# Redesigning a minibinder against arginyl-tRNA synthetase

The target, arginyl-tRNA synthetase from Dokdonia (possibly a single domain of it): MLLNVSYNNPDVKRKIDAEVGEAFGLRERIKQGGIGIGHLVITESSVQIQNFLALDKYRNKCNIELRPRGIIVGFRALLDSYALIIPYWKLNLYKGRAEEYSIYRDSYFIKIEAKAKDKKVHNFIKRILQEKAAQAPTNIDDL

The starting minibinder, 80 residues long: NDEEELLEELEEKALDILEEIADDVSEDYDFDSGASNIEIKLEFDKDDPYLATATFETDEAEVVIFINLRDDSTKTRKYN

Modelled complex:
């Protein structure tokens, strides 16, 4: 689900919270050592996202925020902020090329650079994959 | 042990204080404490566990809250 999040719209907030849960509070953010990662370099994205990014002179950057039941991939275009909302059960996250991670929700995707030395990026991706696995159904027929 | 229990209690108290003031500090120092790209850490003084420091680090600035857990007082400074 790709949303414009620029204006703190309560209907948009309600949709996000329904999909991935409410934002972690300050206490949990401190205990987890942070719930986000920023300044990720976008190497490729699906057409809808690429059309927004082509309008911005910024270096095609995004961030990722953890939520109780998924992740939010945020990026800016001109004066607006956009978010790709991905519950863990719809998340497809894998390393498709050396030094690159691919993040999919259905036909929407963002790929990010992850050089071998970028330990923070690799560790954050591992946290996402661990939580996705922890929330996966235990019955193999439900996969 | 009693020392470990005290440190846990002081941590919880510091977190309670931060939760009470975070919105006001964010407004006063013009940053979004809820933003996912802000690094947040809580540290206790090595020699005095009643003195805590919360740091909100952005790309452009660092906002530091000094917390005295004896009297629940706080003092905030912004470093650019």
């Amino acid at each position: 689900m790709l949303l414009n999040v620029s204006y703190n719209n309560p209907d948009v907030k309600r949709k996000i919270d329904a999909e991935v849960g409410e934002a972690f509070g300050l206490r949990e953010r401190i205990k987890q050592g942070g719930i986000g990662i920023g300044h990720l370099v976008i190497t490729e994205s699906s057409v809808q996202i690429q059309n927004f990014l082509a309008l911005d002179k910024y270096r095609n950057k995004c961030n990722i925020e953890l939520r109780p039941r998924g992740i939010i991939v945020g990026f800016r275009a001109l004066l607006d902020s956009y978010a790709l909302i991905i519950p863990y059960w719809k998340l497809n996250l894998y390393k498709g090329r050396a030094e690159e991670y691919s993040i999919y929700r259905d036909s929407y995707f963002i790929k990010i650079e992850a050089k071998a030395k970028d330990k923070k990026v690799h560790n954050f991706i591992k946290r996402i994959l661990q939580e996705k696995a922890a929330q996966a159904p235990t019955n193999i027929d439900d996969l | 042990n009693d020392e470990e229990e005290l440190l846990e209690e002081l941590e919880e108290k510091a977190l309670d204080i931060l939760e009470e003031i975070a919105d006001d500090v964010s407004e006063d120092y013009d940053f979004d404490s809820g933003a996912s790209n802000i690094e947040i850490k809580l540290e206790f003084d090595k020699d005095d566990p009643y003195l805590a420091t919360a740091t909100f680090e952005t790309d452009e600035a660092e906002v530091v809250i000094f917390i005295n857990l004896r009297d629940d007082s706080t003092k905030t400074r912004k470093y650019n």

The site centres on a target helix bearing hydrophobic L26 and I30 alongside positively charged R27, R29 and K31. A glycine-rich target loop follows, from G33 to H39, with N63 and E65 on a nearby strand. The binder's first helix presents acidic side chains to the target's R27 and K31, while its loops and strands supply packing and polar contacts.

The structures are computed, and each change in binding reflects how a predictive model rates that variant's interface, so nothing here is measured. Each candidate is built on and compared with the baseline, the best design so far.

## L15Y

Binder L15, on the first helix, rests against target R27 and I30. Replacing it with tyrosine is expected to hurt. No reliable binding pose emerges, perhaps because the larger ring and its hydroxyl fit poorly where leucine sits. L15 stays.

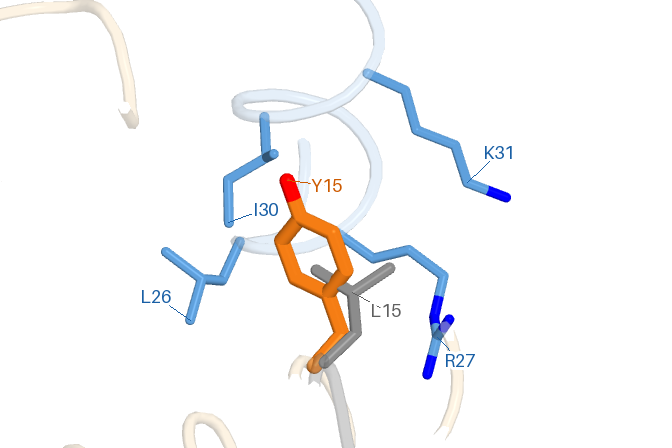
L15Y overlaid on the baseline pose, with the old side chain gray, the new one orange and target L26, R27, I30 and K31 blue. Only one of the repeated predictions is pictured each time, with dashes for its possible hydrogen bonds; the text counts only contacts that most of the models share.

## E12T/D59E

The binder's helical E12 forms salt bridges with target R27 and K31, while its loop residue D59 packs and hydrogen-bonds with target H39. Predicted binding is about unchanged, and the baseline stands. T12 only grazes R27, and E59 keeps the hydrogen bond. E12's salt bridges may be dispensable, unless the replacements offset each other.

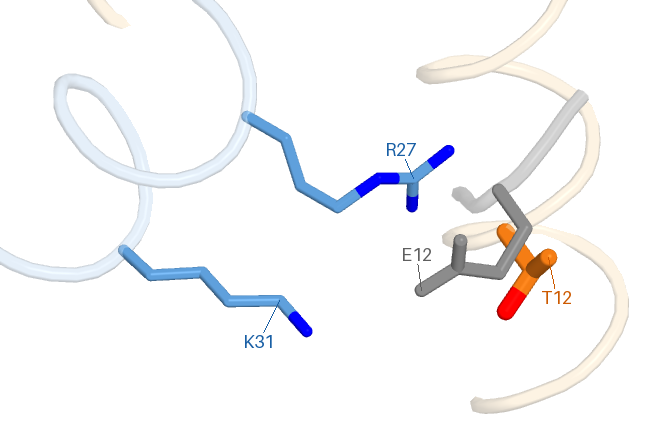
E12T beside target R27 and K31.

## E12R/I40K/D59S

This candidate reverses the charge facing target R27 and K31, shortens the residue at target H39, and puts lysine at binder I40, a strand residue nestled against target L26, R29 and I30. The combination is expected to hurt and is dropped. Its placement is uncertain. Adding positive charge near a positive helix is a plausible cause, as is losing hydrophobic packing.

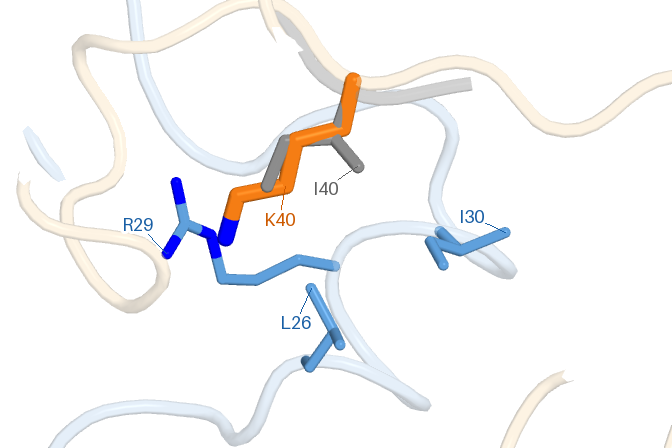
I40K overlaid on the baseline pose, with target L26, R29 and I30.

## E12I/L18Y/G34L

Besides salt-bridging E12, this changes binder L18, which brushes target L26 and I30 from the helix, and binder G34, whose loop backbone hydrogen-bonds to target R29. Together they are expected to hurt, so the starting design remains. With no dependable pose, lost charge, added bulk and reduced loop flexibility cannot be told apart as causes.

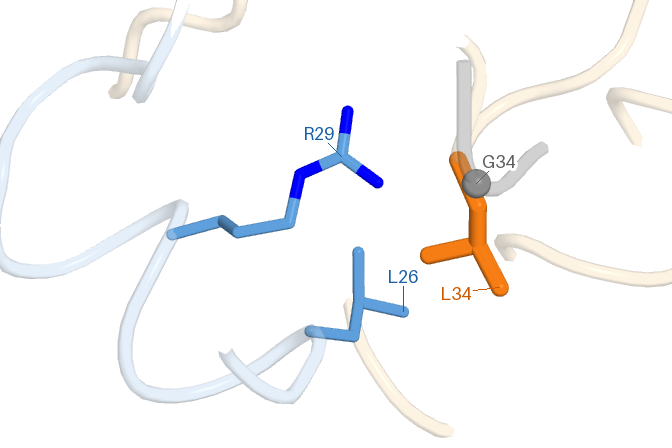
Binder G34L near target L26 and R29.

## A22G/S36V

Binder A22, in the helix, lightly touches target L26, and loop residue S36 lies against target E65. This pair is expected to help and becomes the baseline.

G22 has no lasting contact, while V36 packs against target N63 and E65. The binder shifts: its I38 meets target I37, its D59 hydrogen-bonds to target N63, and its E60 pairs with target R76. It gives up contacts from E12, G34 and I40 to target K31, R29 and L26, respectively. Valine's extra nonpolar surface may seat the loop better, though A22G could also contribute.

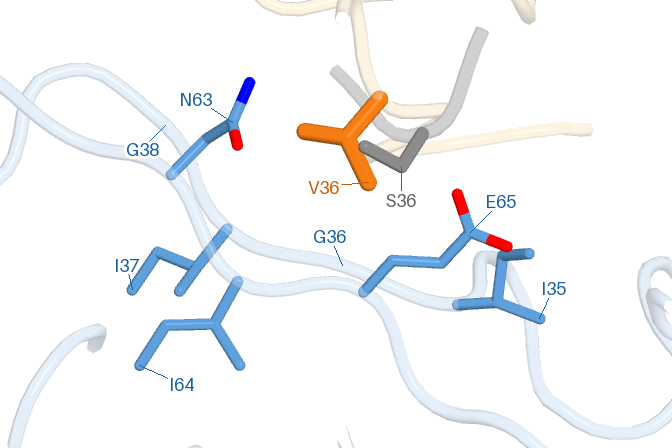
S36V among target residues I35 to G38 and N63 to E65.

## I38V

Binder I38 now leans on target I37, loop against loop. Trimming it to valine is expected to help, and the replacement is carried forward. V38 contacts target G36 as well as I37, suggesting that the smaller side chain lets the loops fit more closely.

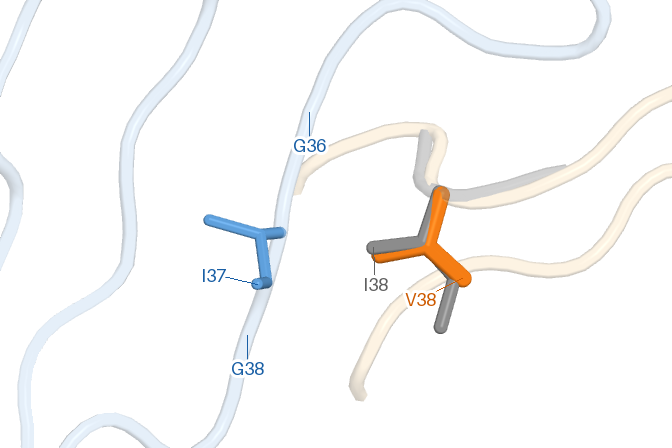
I38V against target G36, I37 and G38.

## N37G

In the same binder loop, N37 makes backbone-to-backbone hydrogen bonds with target I35 and G36. Glycine here is expected to hurt considerably and is not adopted. G37 merely skims the target loop, and the binder moves, losing backbone hydrogen bonds to target R76 and N63 despite gains elsewhere. Glycine can make the same backbone bonds, but its flexibility may unsettle this particular loop arrangement.

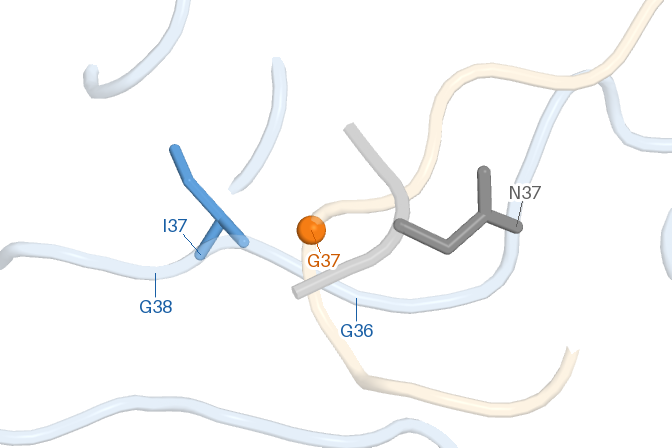
N37G near target G36, I37 and G38, with the old binder overlaid on the new pose.

## V36Y

Binder V36 sits against target G36, N63 and E65. Swapping in tyrosine is expected to hurt badly, so valine stays. The complex cannot be modelled with confidence. A spot that accommodates valine probably lacks room for an aromatic ring.

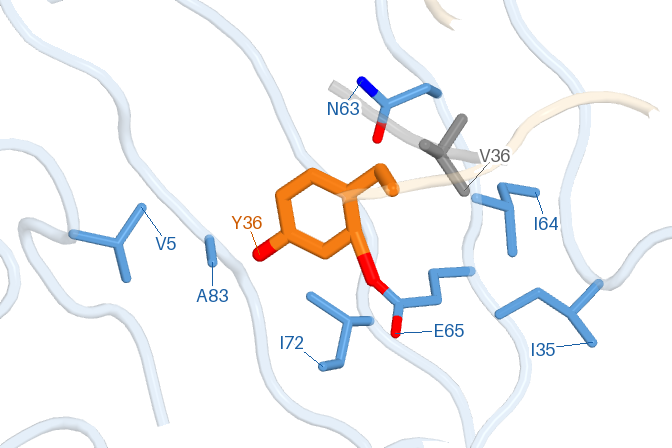
V36Y with surrounding target residues, including I35, N63, I64 and E65.

## D30G/S33P

Of these binder loop residues, D30 has no persistent target contact, while the backbone of S33 hydrogen-bonds to target R76. The candidate is expected to hurt substantially and is set aside. In the shifted pose, P33 only brushes target L26 and R29, and binder G34 trades its bond to target N63 for one to R29. Proline restricts a backbone and glycine loosens it, so either could reshape the loop.

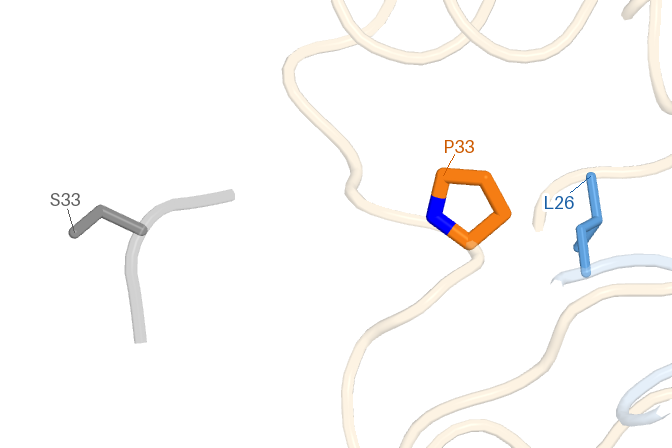
S33P near target L26, with the old binder overlaid on the new pose.

## D59Q

Binder D59 touches target G38 and hydrogen-bonds to target N63 and, through its backbone, H39. Glutamine is expected to hurt a great deal, leaving the baseline in place. Q59 engages N63 but loses G38 and H39, and a shift in pose breaks binder S33's bond to target R76. Charge may matter, since glutamate appears tolerated in E12T/D59E, albeit on an earlier baseline.

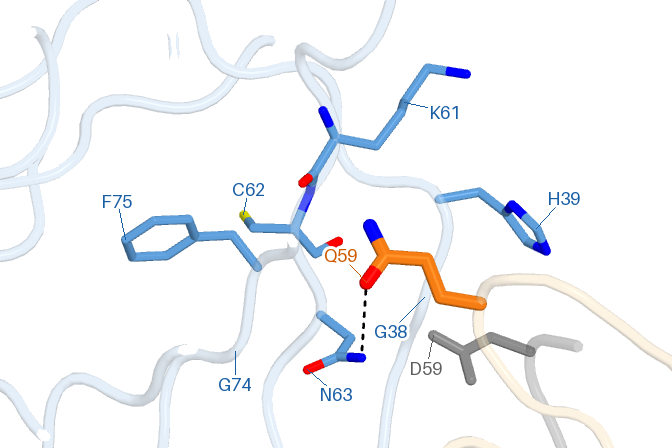
D59Q with nearby target residues, including G38, H39 and N63.

## E20K/N37G

The binder's helical E20 makes no regular target contact, whereas its N37 pairs with the backbone of target I35 and G36. Replacing both is expected to hurt severely, and neither change is kept. K20 finds no steady partner, G37 hardly meets the target loop, and the pose moves. The resemblance to N37G alone suggests that glycine accounts for much of the loss.

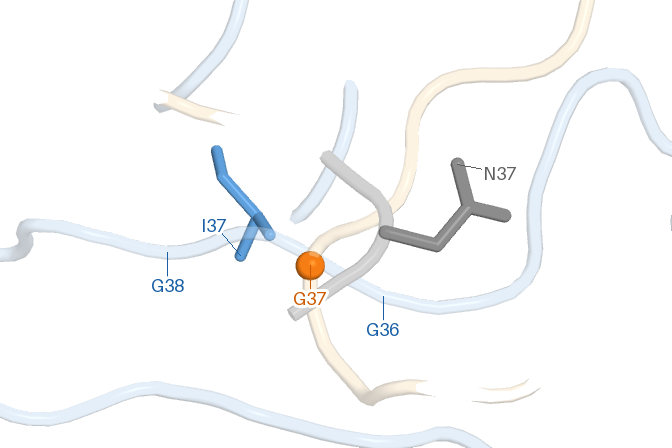
N37G beside target G36 to G38, with the old binder placed on the new pose.

## D16Y/I40E

Binder D16, on the helix, forms a salt bridge with target R27. Binder I40 packs against target R29, I30 and G33 and shares a backbone hydrogen bond with G33. These replacements are expected to hurt greatly and are discarded. No trustworthy pose results. Removing a salt bridge and putting charge into a hydrophobic contact could each be responsible.

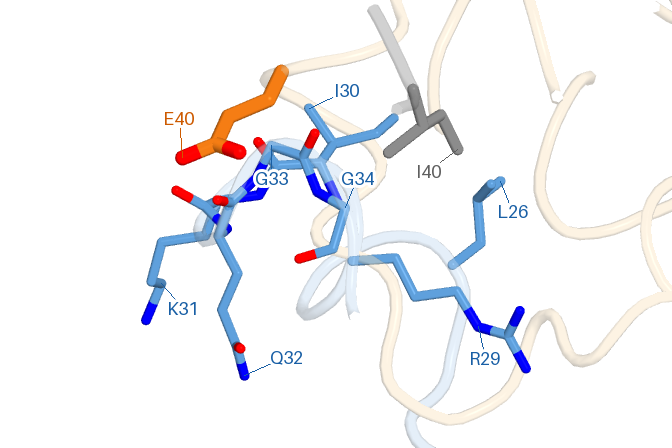
I40E overlaid on the baseline pose, with target L26 and R29 to G34.

## E19D/D30N/E39D

On the binder, helical E19 lies against target L26 and R27 and forms a salt bridge with the latter. Loop residue D30 has no steady partner, and strand residue E39 grazes target G33 and G34. The trio is expected to hurt markedly, so the baseline holds.

D19 still pairs with R27, and D39 gains a salt bridge to target K120. However, the binder shifts and loses backbone hydrogen bonds to target R76 and I35. Shorter acids may reach their partners at the loop's expense.

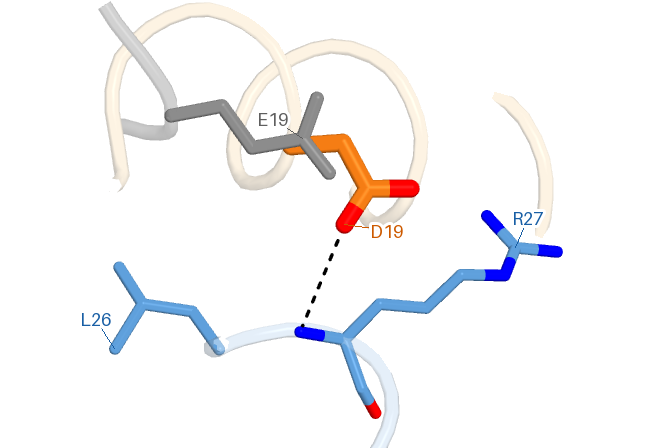
E19D beside target L26 and R27.

## S33L/G34M/N37G

These binder loop residues all hydrogen-bond through their backbones: S33 to target R76, G34 to target N63, and N37 to target I35 and G36. Changing them together is expected to help greatly, making this the new baseline.

M34 packs against target G25, L26 and R29, with a backbone hydrogen bond to R29, while L33 and G37 make only glancing contacts. The pose shifts, bringing binder L15 and L18 onto target I30 as L18 and E19 leave target L26. Methionine may provide an anchor that makes the old loop bonds unnecessary, though no candidate isolates it. N37G is unfavorable alone, so its cost seems to be removed or outweighed here.

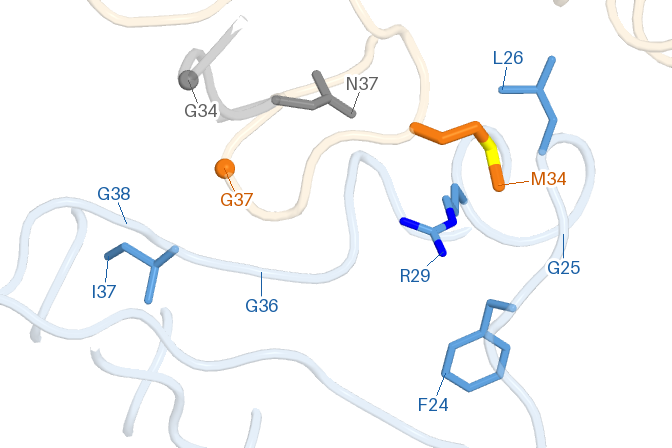
Binder G34M and N37G with target F24 to L26, R29 and G36 to G38, the old binder overlaid on the new pose.

## V36R

Binder V36 packs against target G36, N63 and E65, and now also pairs with the G36 backbone. Arginine is expected to hurt heavily and is not retained. R36 keeps only the N63 contact, while binder E39 and I40 lose packing on target K120 and G33, respectively. As with tyrosine, excess size is a likely reason.

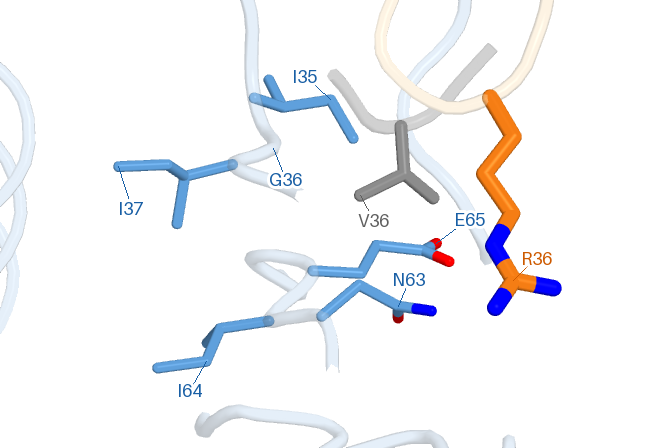
V36R among target I35 to I37 and N63 to E65.

## E3Y/L18M/A54V

Binder L18 rests on target I30, while helical E3 and second-strand A54 have no consistent target contact. The replacements are expected to make little difference, and the baseline is kept. M18 preserves the I30 contact, V54 joins it, and Y3 remains unengaged. The contacts do not explain why the added packing brings no gain.

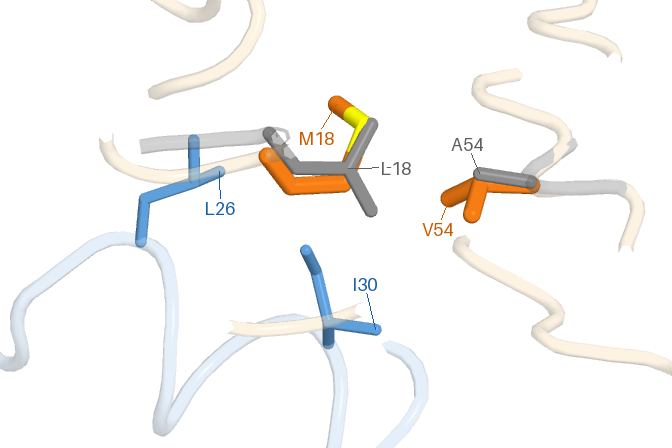
L18M and A54V near target L26 and I30.

## The resulting design: A22G/S33L/G34M/S36V/N37G/I38V

The best design overall has a confidently modelled interface and is predicted to bind far better than the start.

Its sequence: NDEEELLEELEEKALDILEEIGDDVSEDYDFDLMAVGVEIKLEFDKDDPYLATATFETDEAEVVIFINLRDDSTKTRKYN

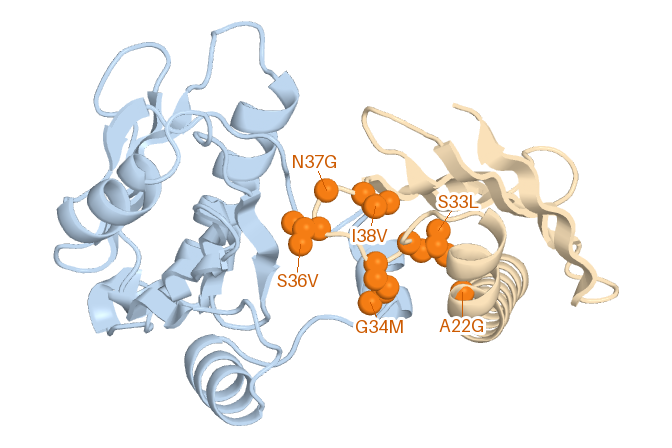
The whole final complex, with the target pale blue, the binder pale orange and side chains that differ from the start as orange spheres.

## What this target wants from a binder

The predictions favor hydrophobic cover for the target helix. Binder L15, L18, I40, L42 and F56 gather around target I30, while binder M34 and F56 cover target L26. Acidic side chains border this patch: binder E12, D16 and E19 pair with target R27, and binder E39 with target K120. Of these, E12 appears replaceable by threonine, at least in the starting design alongside D59E.

In the binder loop, the predictions favor compact valines at 36 and 38 and, as part of S33L/G34M/N37G, a flexible hydrophobic side chain at 34. Binder V36 and I40 also pair backbone to backbone with target G36 and G33, respectively.

They disfavor tyrosine at binder position 15, bulky residues at 36, glutamine at 59, and glycine at 37 without the accompanying changes at 33 and 34. Charge of either sign at 40 also looks worth avoiding, although that evidence comes only from combined replacements.